# Side-chain swaps in a minibinder against ferrous iron transport protein A

The target was ferrous iron transport protein A from Verrucomicrobiota.

Target sequence: MNKTKLVHHRLNELPSGSLGIVRQLDNTDAALHRLMAMGMCVGREVKVVRQGNPLIIQLLSARIGVSARLARQVMLELCPAAKQKSQHHAD

Starting minibinder: SEVEEVLASLPDPLEREGYLLGRRHHEALVAKGVVDGPDLDFEFPPADSREALKEAFERQLRNNLAYVREEFADRPEVIARMERELEIWLALQ

Predicted starting complex, target first:
Amino acid sequence: MNKTKLVHHRLNELPSGSLGIVRQLDNTDAALHRLMAMGMCVGREVKVVRQGNPLIIQLLSARIGVSARLARQVMLELCPAAKQKSQHHAD
Amino acid sequence: SEVEEVLASLPDPLEREGYLLGRRHHEALVAKGVVDGPDLDFEFPPADSREALKEAFERQLRNNLAYVREEFADRPEVIARMERELEIWLALQ
Repeated sequence: MNKTKLVHHRLNELPSGSLGIVRQLDNTDAALHRLMAMGMCVGREVKVVRQGNPLIIQLLSARIGVSARLARQVMLELCPAAKQKSQHHAD
Repeated sequence: SEVEEVLASLPDPLEREGYLLGRRHHEALVAKGVVDGPDLDFEFPPADSREALKEAFERQLRNNLAYVREEFADRPEVIARMERELEIWLALQ
């Protein structure tokens, strides 16, 4: 049994203030195309500004409110706390 | 109700209005067959006033369309759906 698997989290399940990297979006639900159109893609940093239903997220330079149902279709890998200093030039 | 519970969880009046507008748009998309299912999905932009909120929705939808035209040029069904999402938003106004 392999105990070293990467752990992905649903966007709607991360604590407020979390910073994560998108790892999976591949869903047949058309709702994901709206998030992709807003810049949600594999490798993208996303910040959870405030959890809830809806939740408020930061994506690139924009804040948006997203239903928890739509957010649950986005899988993230958490960023270490030290990465939060990498600031605004990212991309 | 579910709507009342969501509204109670949103402390900002403009976030409440954004939720209701996004929900109305999504319901229209479902009714027109543009998106699947009875489950409601939405997203909403921030704004400083009700008028600014409607402008922000339209801007977001136009930006989304421009994005899919560039990034999904080989997927005409994605582009067409986003065009319909914008068209239906405009018809609701």

Every structure and binding effect described here was predicted by computation, and none was measured.

## P11D/D41V/E43Q

The first variant, P11D/D41V/E43Q, far outperformed the starting design in silico and became the incumbent, the design on which further swaps were made. On the binder's strand, D41 had formed a salt bridge with target R69 but lay near the like-charged target D29. V41 instead packed against target L35, M38 and L70, its backbone hydrogen-bonding to target R34. Binder Q43 gave up a salt bridge to target R34 and lay against target M38 and I64, while loop residue D11 made no lasting contact. Replacing a charge with a nonpolar group beside this hydrophobic patch plausibly helped, although the pose shifted and no swap was tested alone.

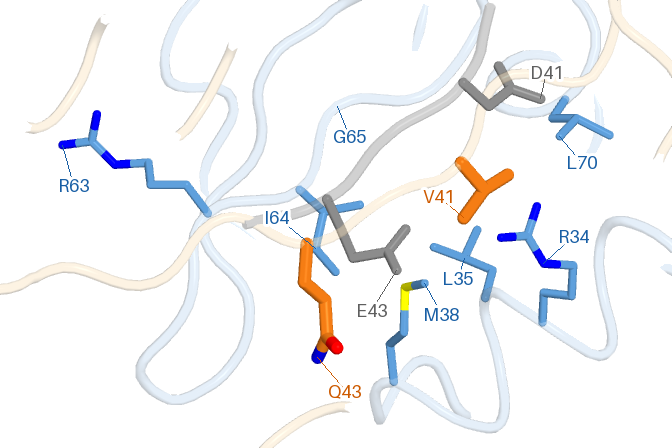
D41V and E43Q near target R34, L35, M38, I64 and L70, with the old binder laid onto the new pose, old side chains gray, new ones orange and target residues blue. Here and below, any dashes link polar atoms that lie close in one sampled model; the discussion ignores those that don't recur across predictions.

## G18A/D36N

Predicted binding was improved by G18A/D36N, and both swaps were kept. Neither binder position held a steady target contact before or after, so the interface did not explain the gain. Alanine, which favors helices more than glycine does, may have stabilized helix 2.

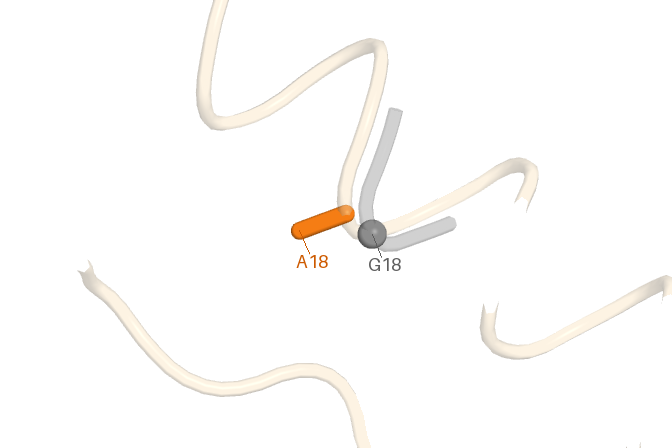
G18A, with no target residue near enough to be drawn.

## P45G/V68A/V78I

P45G/V68A/V78I underperformed the incumbent in silico and was dropped. Binder loop residue G45 gained a backbone hydrogen bond with target R63, and I78 in helix 4 settled against target H33. However, A68 in helix 3 no longer reached target A37, and binder V6 and V41 also lost contacts, which may have outweighed the gains.

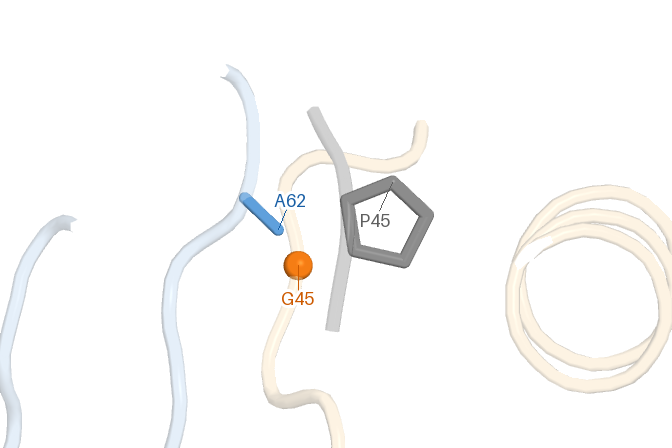
P45G beside target A62.

## S9E/D39Y/F42S

With S9E/D39Y/F42S, predicted binding was essentially unchanged, and the incumbent stayed. Binder loop residue 39 lost its salt bridge to target R69, while E9 in helix 1 exchanged a hydrogen bond to target R50 for one to the backbone of target N53. Binder S42 preserved the strand's pairing with target G65. The pose shifted, and new contacts, including a salt bridge from binder E15 to target R50, may have offset the losses.

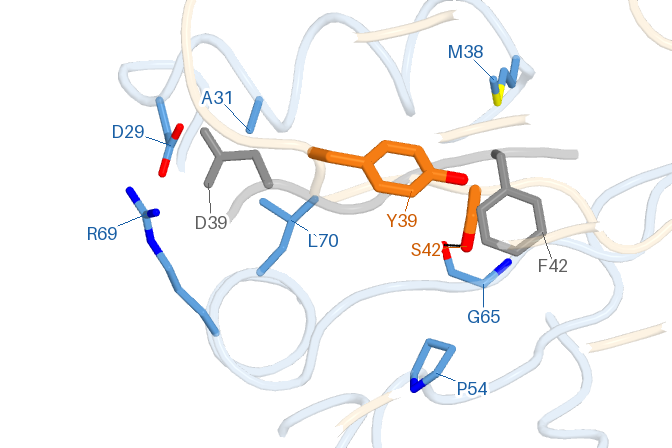
F42S and D39Y with target D29, A31, M38, G65 and R69.

## S9P/D39N/Y67F

S9P/D39N/Y67F was predicted to diminish binding greatly and was discarded. Binder P9 lost the hydrogen bond to target R50, and neutral N39 could not keep the salt bridge to target R69, although F67 in helix 3 rested more closely on target A37. Proline, lacking a backbone amide hydrogen, may also have disturbed helix 1.

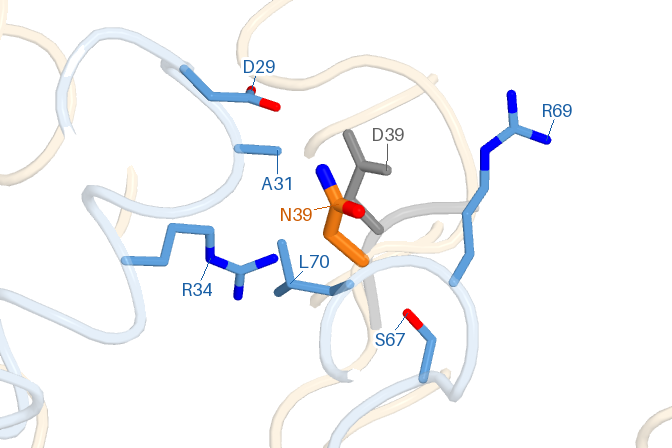
D39N among target D29, A31, R69 and L70.

## E5H/L40Y/F72K

Predicted binding was reduced with E5H/L40Y/F72K, so the incumbent remained. In the binder's loops, Y40 added a hydrogen bond to target N53, while K72 traded packing against target M36 for a hydrogen bond to target N27. In helix 1, H5 made no stable contact and V6 withdrew from target R50 and I56. The new polar bonds may have been a poor exchange for the lost packing.

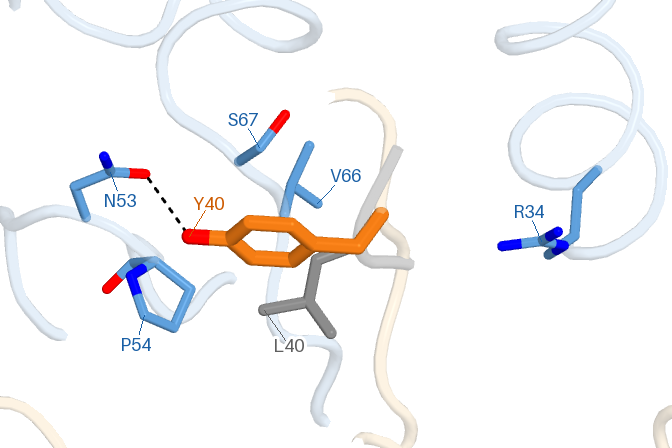
L40Y beside target N53, P54 and S67.

## E5Q/V35E/F42E

The variant E5Q/V35E/F42E underperformed by a wide margin in silico and was set aside. Binder loop residue E35 replaced packing against target R34 with a salt bridge, strand residue E42 retained its contacts with target G65, and Q5 stayed clear of the target. These contacts did little to explain the drop, though placing a charge on the paired strand may have been costly.

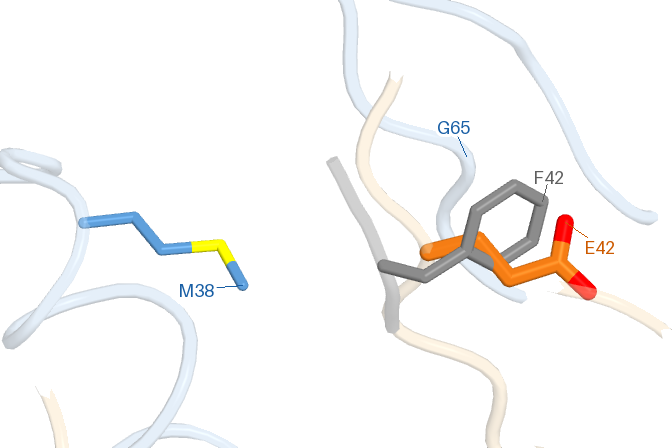
F42E with target M38 and G65.

## F42E/N63E/R75H

F42E/N63E/R75H was expected to hurt binding severely and was not kept. Binder E42 held its backbone bond to target G65 but stopped packing there. Binder position 63 remained out of contact, and H75 lost only a glancing touch on target H33. Both variants carrying F42E fared poorly while the one carrying F42S held level, suggesting that the charge mattered more than the missing ring.

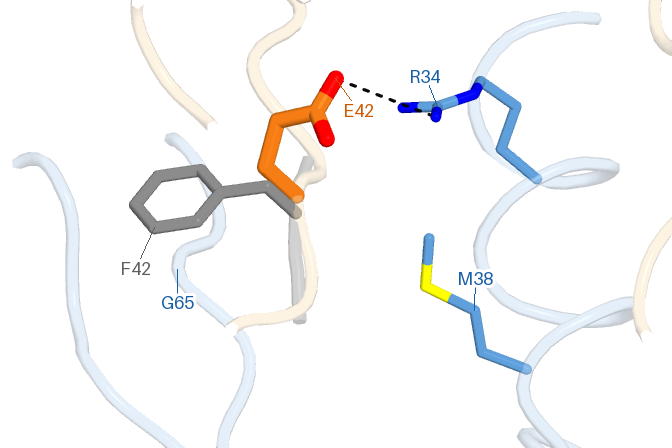
F42E near target R34, M38 and G65.

## E2M/Q60L/V78H

E2M/Q60L/V78H was predicted to boost binding and became the incumbent. In helix 1, M2 lay against target N53 and P54, as glutamate had. L60 in helix 3 and H78 in helix 4 turned marginal contacts into packing against target A62 and H33, respectively, and binder R81 came to rest on target R34 despite their like charges. A closer fit around the strand was a plausible cause.

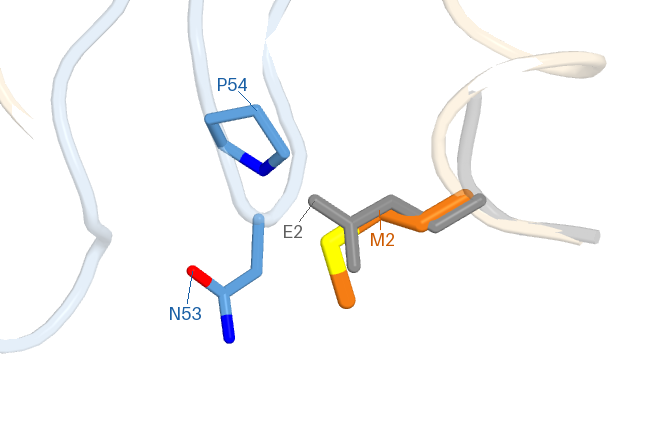
E2M beside target N53 and P54.

## V41A/F44R/R81Q

Predicted binding was sharply reduced by V41A/F44R/R81Q, which was rejected. The variant could not be placed reliably on the target, so its contacts were unknown. In the incumbent, V41 had covered target L35, M38 and L70, F44 had covered target I56, R63 and I64, and R81 had met target R34. Shrinking one hydrophobic strand residue and charging another probably undermined the interface.

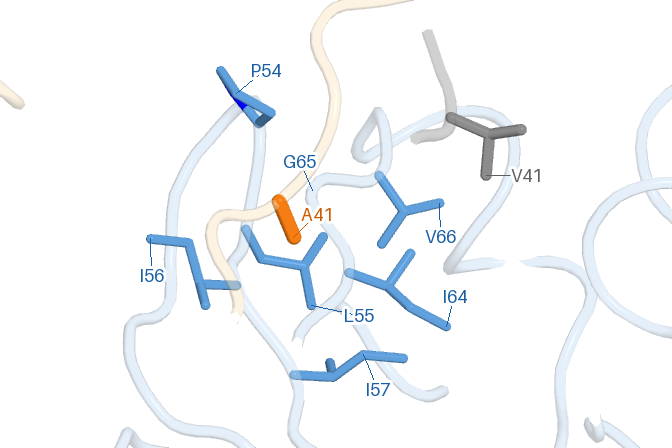
V41A, with the variant laid onto the earlier design's pose, near target P54, I56, I64 and V66.

## Q43E/Y67T/E85Y

In silico, Q43E/Y67T/E85Y greatly underperformed the incumbent, which was retained. Binder E43 kept its contact with target M38 but lost target I64, the shorter T67 only grazed target A37, and Y85 in helix 4 replaced the salt bridge to target R34 with packing. Any of these losses could have contributed.

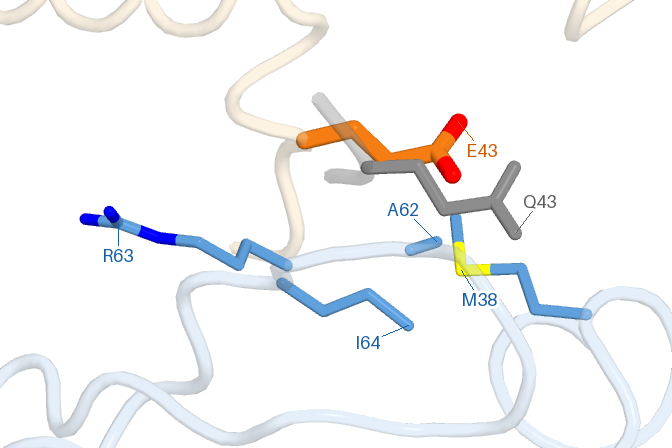
Q43E with target M38, A62 and I64.

## R23V/F44W/R81K

R23V/F44W/R81K was expected to hurt binding substantially and went no further. Binder W44 reproduced phenylalanine's contacts, but K81 left target R34 and V23 in helix 2 lost a faint contact with target P54. Binder L10 and Y19 also parted from target I56, hinting that the larger ring disturbed the surrounding packing.

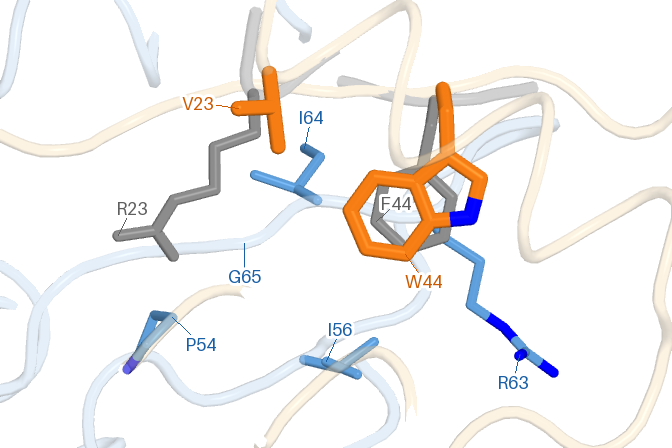
F44W and R23V near target P54, I56, R63 and I64.

## E5Y/F42A/F44M

For E5Y/F42A/F44M, predicted binding was much reduced, and the incumbent stood. The binder's strand kept its backbone hydrogen bonds, yet A42 ceased packing against target G65 and M44 lost target I64. Binder Y5 merely brushed the target, while L10 and Y19 again left target I56. Backbone pairing apparently needed support from the side chains around it.

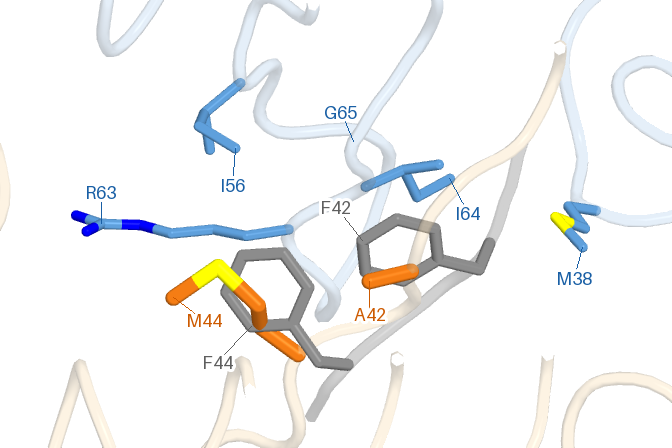
F44M and F42A with target M38, I56, I64 and G65.

## D39Y/P46T/R81W

D39Y/P46T/R81W was predicted to diminish binding markedly and was abandoned. Binder Y39 lay against target D29, A31, R69 and L70 but gave up the salt bridge to R69. Loop residue T46 gained packing against target R63, whereas W81 lost it at target R34. Because D39Y had been tolerated in another combination and pose, the missing bridge was probably only part of the explanation.

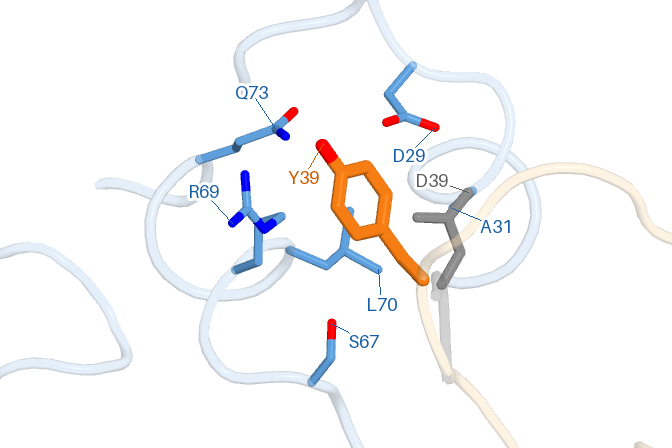
D39Y among target D29, A31, R69 and L70.

## V41D/N64L/R81F

V41D/N64L/R81F underperformed heavily in silico and was dropped. No dependable model of the complex emerged. Binder N64 had only skimmed target A37 and M38, and R81 had leaned on target R34. The likeliest cause was the return of aspartate to position 41, where valine had covered a hydrophobic patch, though the other swaps could not be excluded.

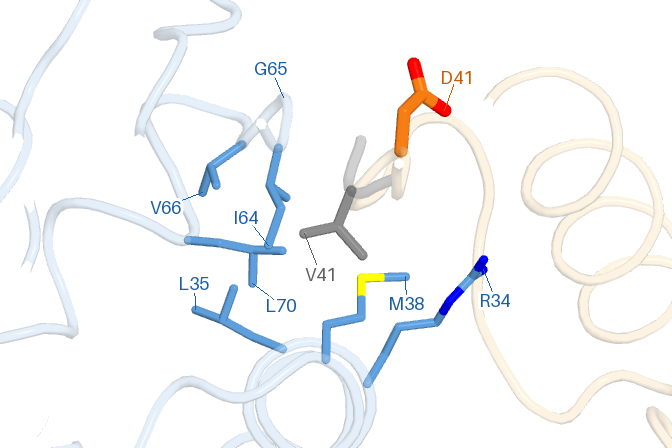
V41D near target R34, L35, M38 and L70.

## E5Y/V41L/F44N

Predicted binding was greatly reduced with E5Y/V41L/F44N, leaving the incumbent in place. Binder L41 lost valine's contacts and scarcely reached target G65, N44 retained only its backbone bond to target R63, and Y5 remained peripheral. Leucine is also hydrophobic, so shape may have mattered at position 41, although losing the ring at position 44 could equally have explained the result.

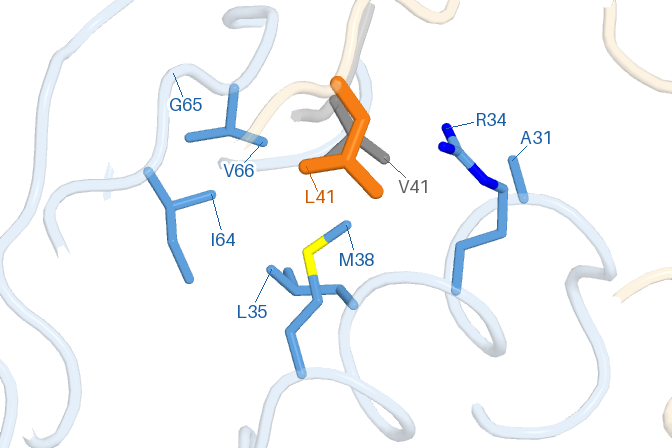
V41L with target R34, L35, M38 and G65.

## M2E/Q43V/H78V

M2E/Q43V/H78V was expected to hurt binding considerably and was not carried forward. Restoring the binder's original E2 and V78 removed packing against target N53, P54 and H33. On the strand, V43 still met target M38 but no longer target I64, perhaps because it lacked glutamine's reach.

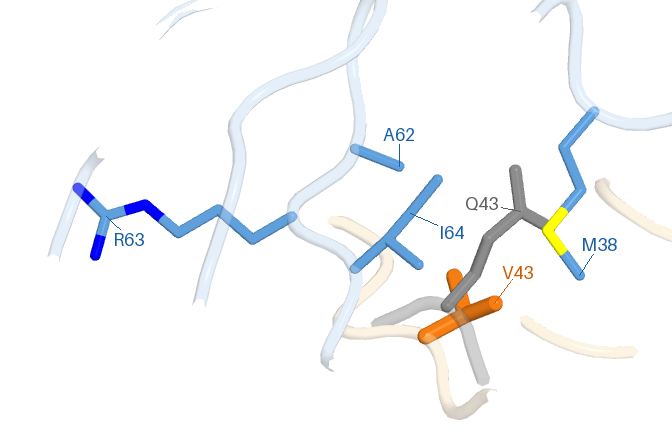
Q43V beside target M38, A62 and I64.

## R23Y/H26F/F72M

R23Y/H26F/F72M outperformed the incumbent in silico and replaced it. Binder M72 lay against target M36, as phenylalanine had. In helix 2, Y23 had no persistent target contact and F26 only grazed target R34. Elsewhere, binder V3 gained target P54 while V41 lost target L70. The contacts offered no clear explanation, though packing within the binder may have improved.

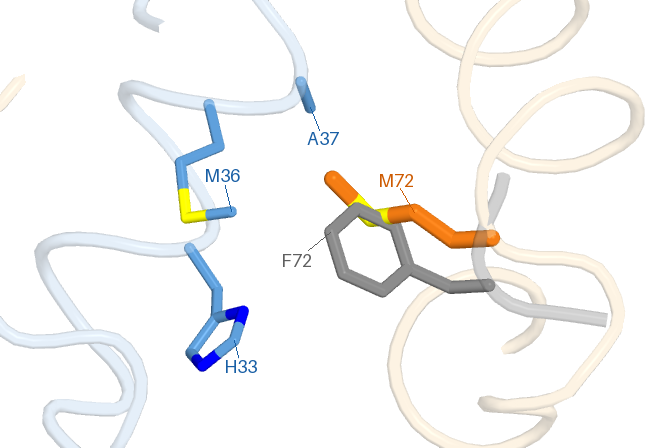
F72M near target H33, M36 and A37.

## L29R/Q43T/E85S

L29R/Q43T/E85S was predicted to diminish binding steeply and was rejected. Its placement was too uncertain for contacts to be assigned. Binder Q43 had spanned target M38, A62 and I64, E85 had formed a salt bridge with target R34, and L29 in helix 2 had sat near that same arginine. Removing the acid while adding a positive charge nearby may have caused repulsion, and threonine may have been too short to replace glutamine.

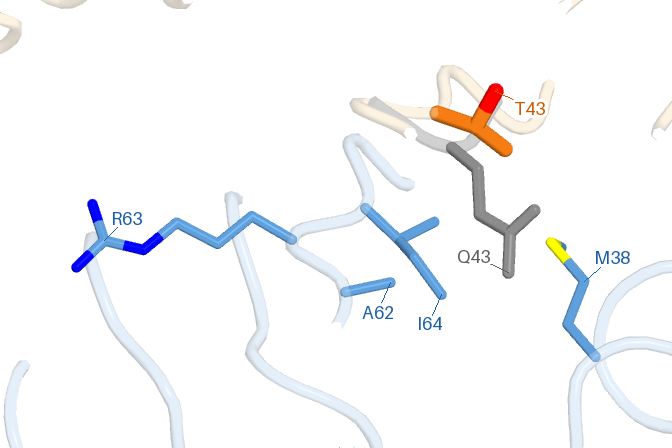
Q43T with target M38, A62, R63 and I64.

## The final design and what the predictions favored

The best design overall was the R23Y/H26F/F72M variant, which far outperformed the start in silico. Its accumulated swaps were E2M/P11D/G18A/R23Y/H26F/D36N/D41V/E43Q/Q60L/F72M/V78H.

Final sequence: SMVEEVLASLDDPLEREAYLLGYRHFEALVAKGVVNGPDLVFQFPPADSREALKEAFERLLRNNLAYVREEMADRPEHIARMERELEIWLALQ

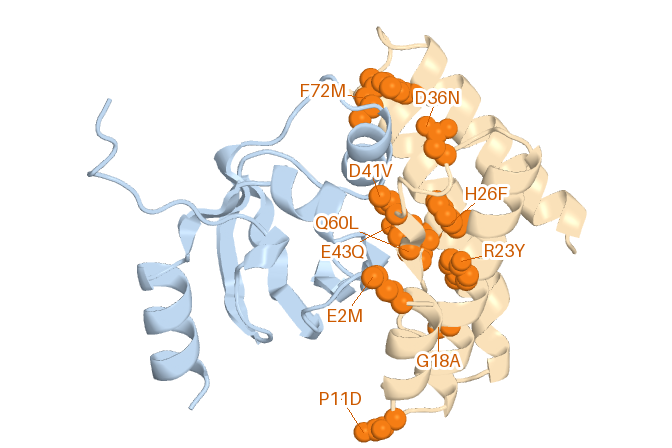
The whole final complex, with the target pale blue, the binder pale orange and side chains that differ from the start shown as orange spheres.

Because swaps always came in groups, preferences at single positions remained inferences. The final interface, modelled with confidence, centered on backbone hydrogen bonds from binder L40, F42 and F44 to target S67, G65 and R63, respectively. Along this stretch of the binder, the predictions favored a compact, branched valine at 41 against target L35 and M38, a long, neutral glutamine at 43 across target M38, A62 and I64, and phenylalanine at 44 against target I56, R63 and I64.

Around the strand, they favored mostly nonpolar or aromatic packing: binder M2, V3, V6 and Y19 over target N53, P54 and I56, binder L60 on target A62, binder Y67 and V68 on target A37, binder M72 on target M36, and binder H78 on target H33. Acidic side chains suited binder positions 39 and 85, opposite target R69 and R34.

The predictions argued against charges at binder positions 41 to 44, resizing V41 or F44, shortening Q43, putting proline at position 9, and giving up hydrophobic packing for an extra hydrogen bond or salt bridge.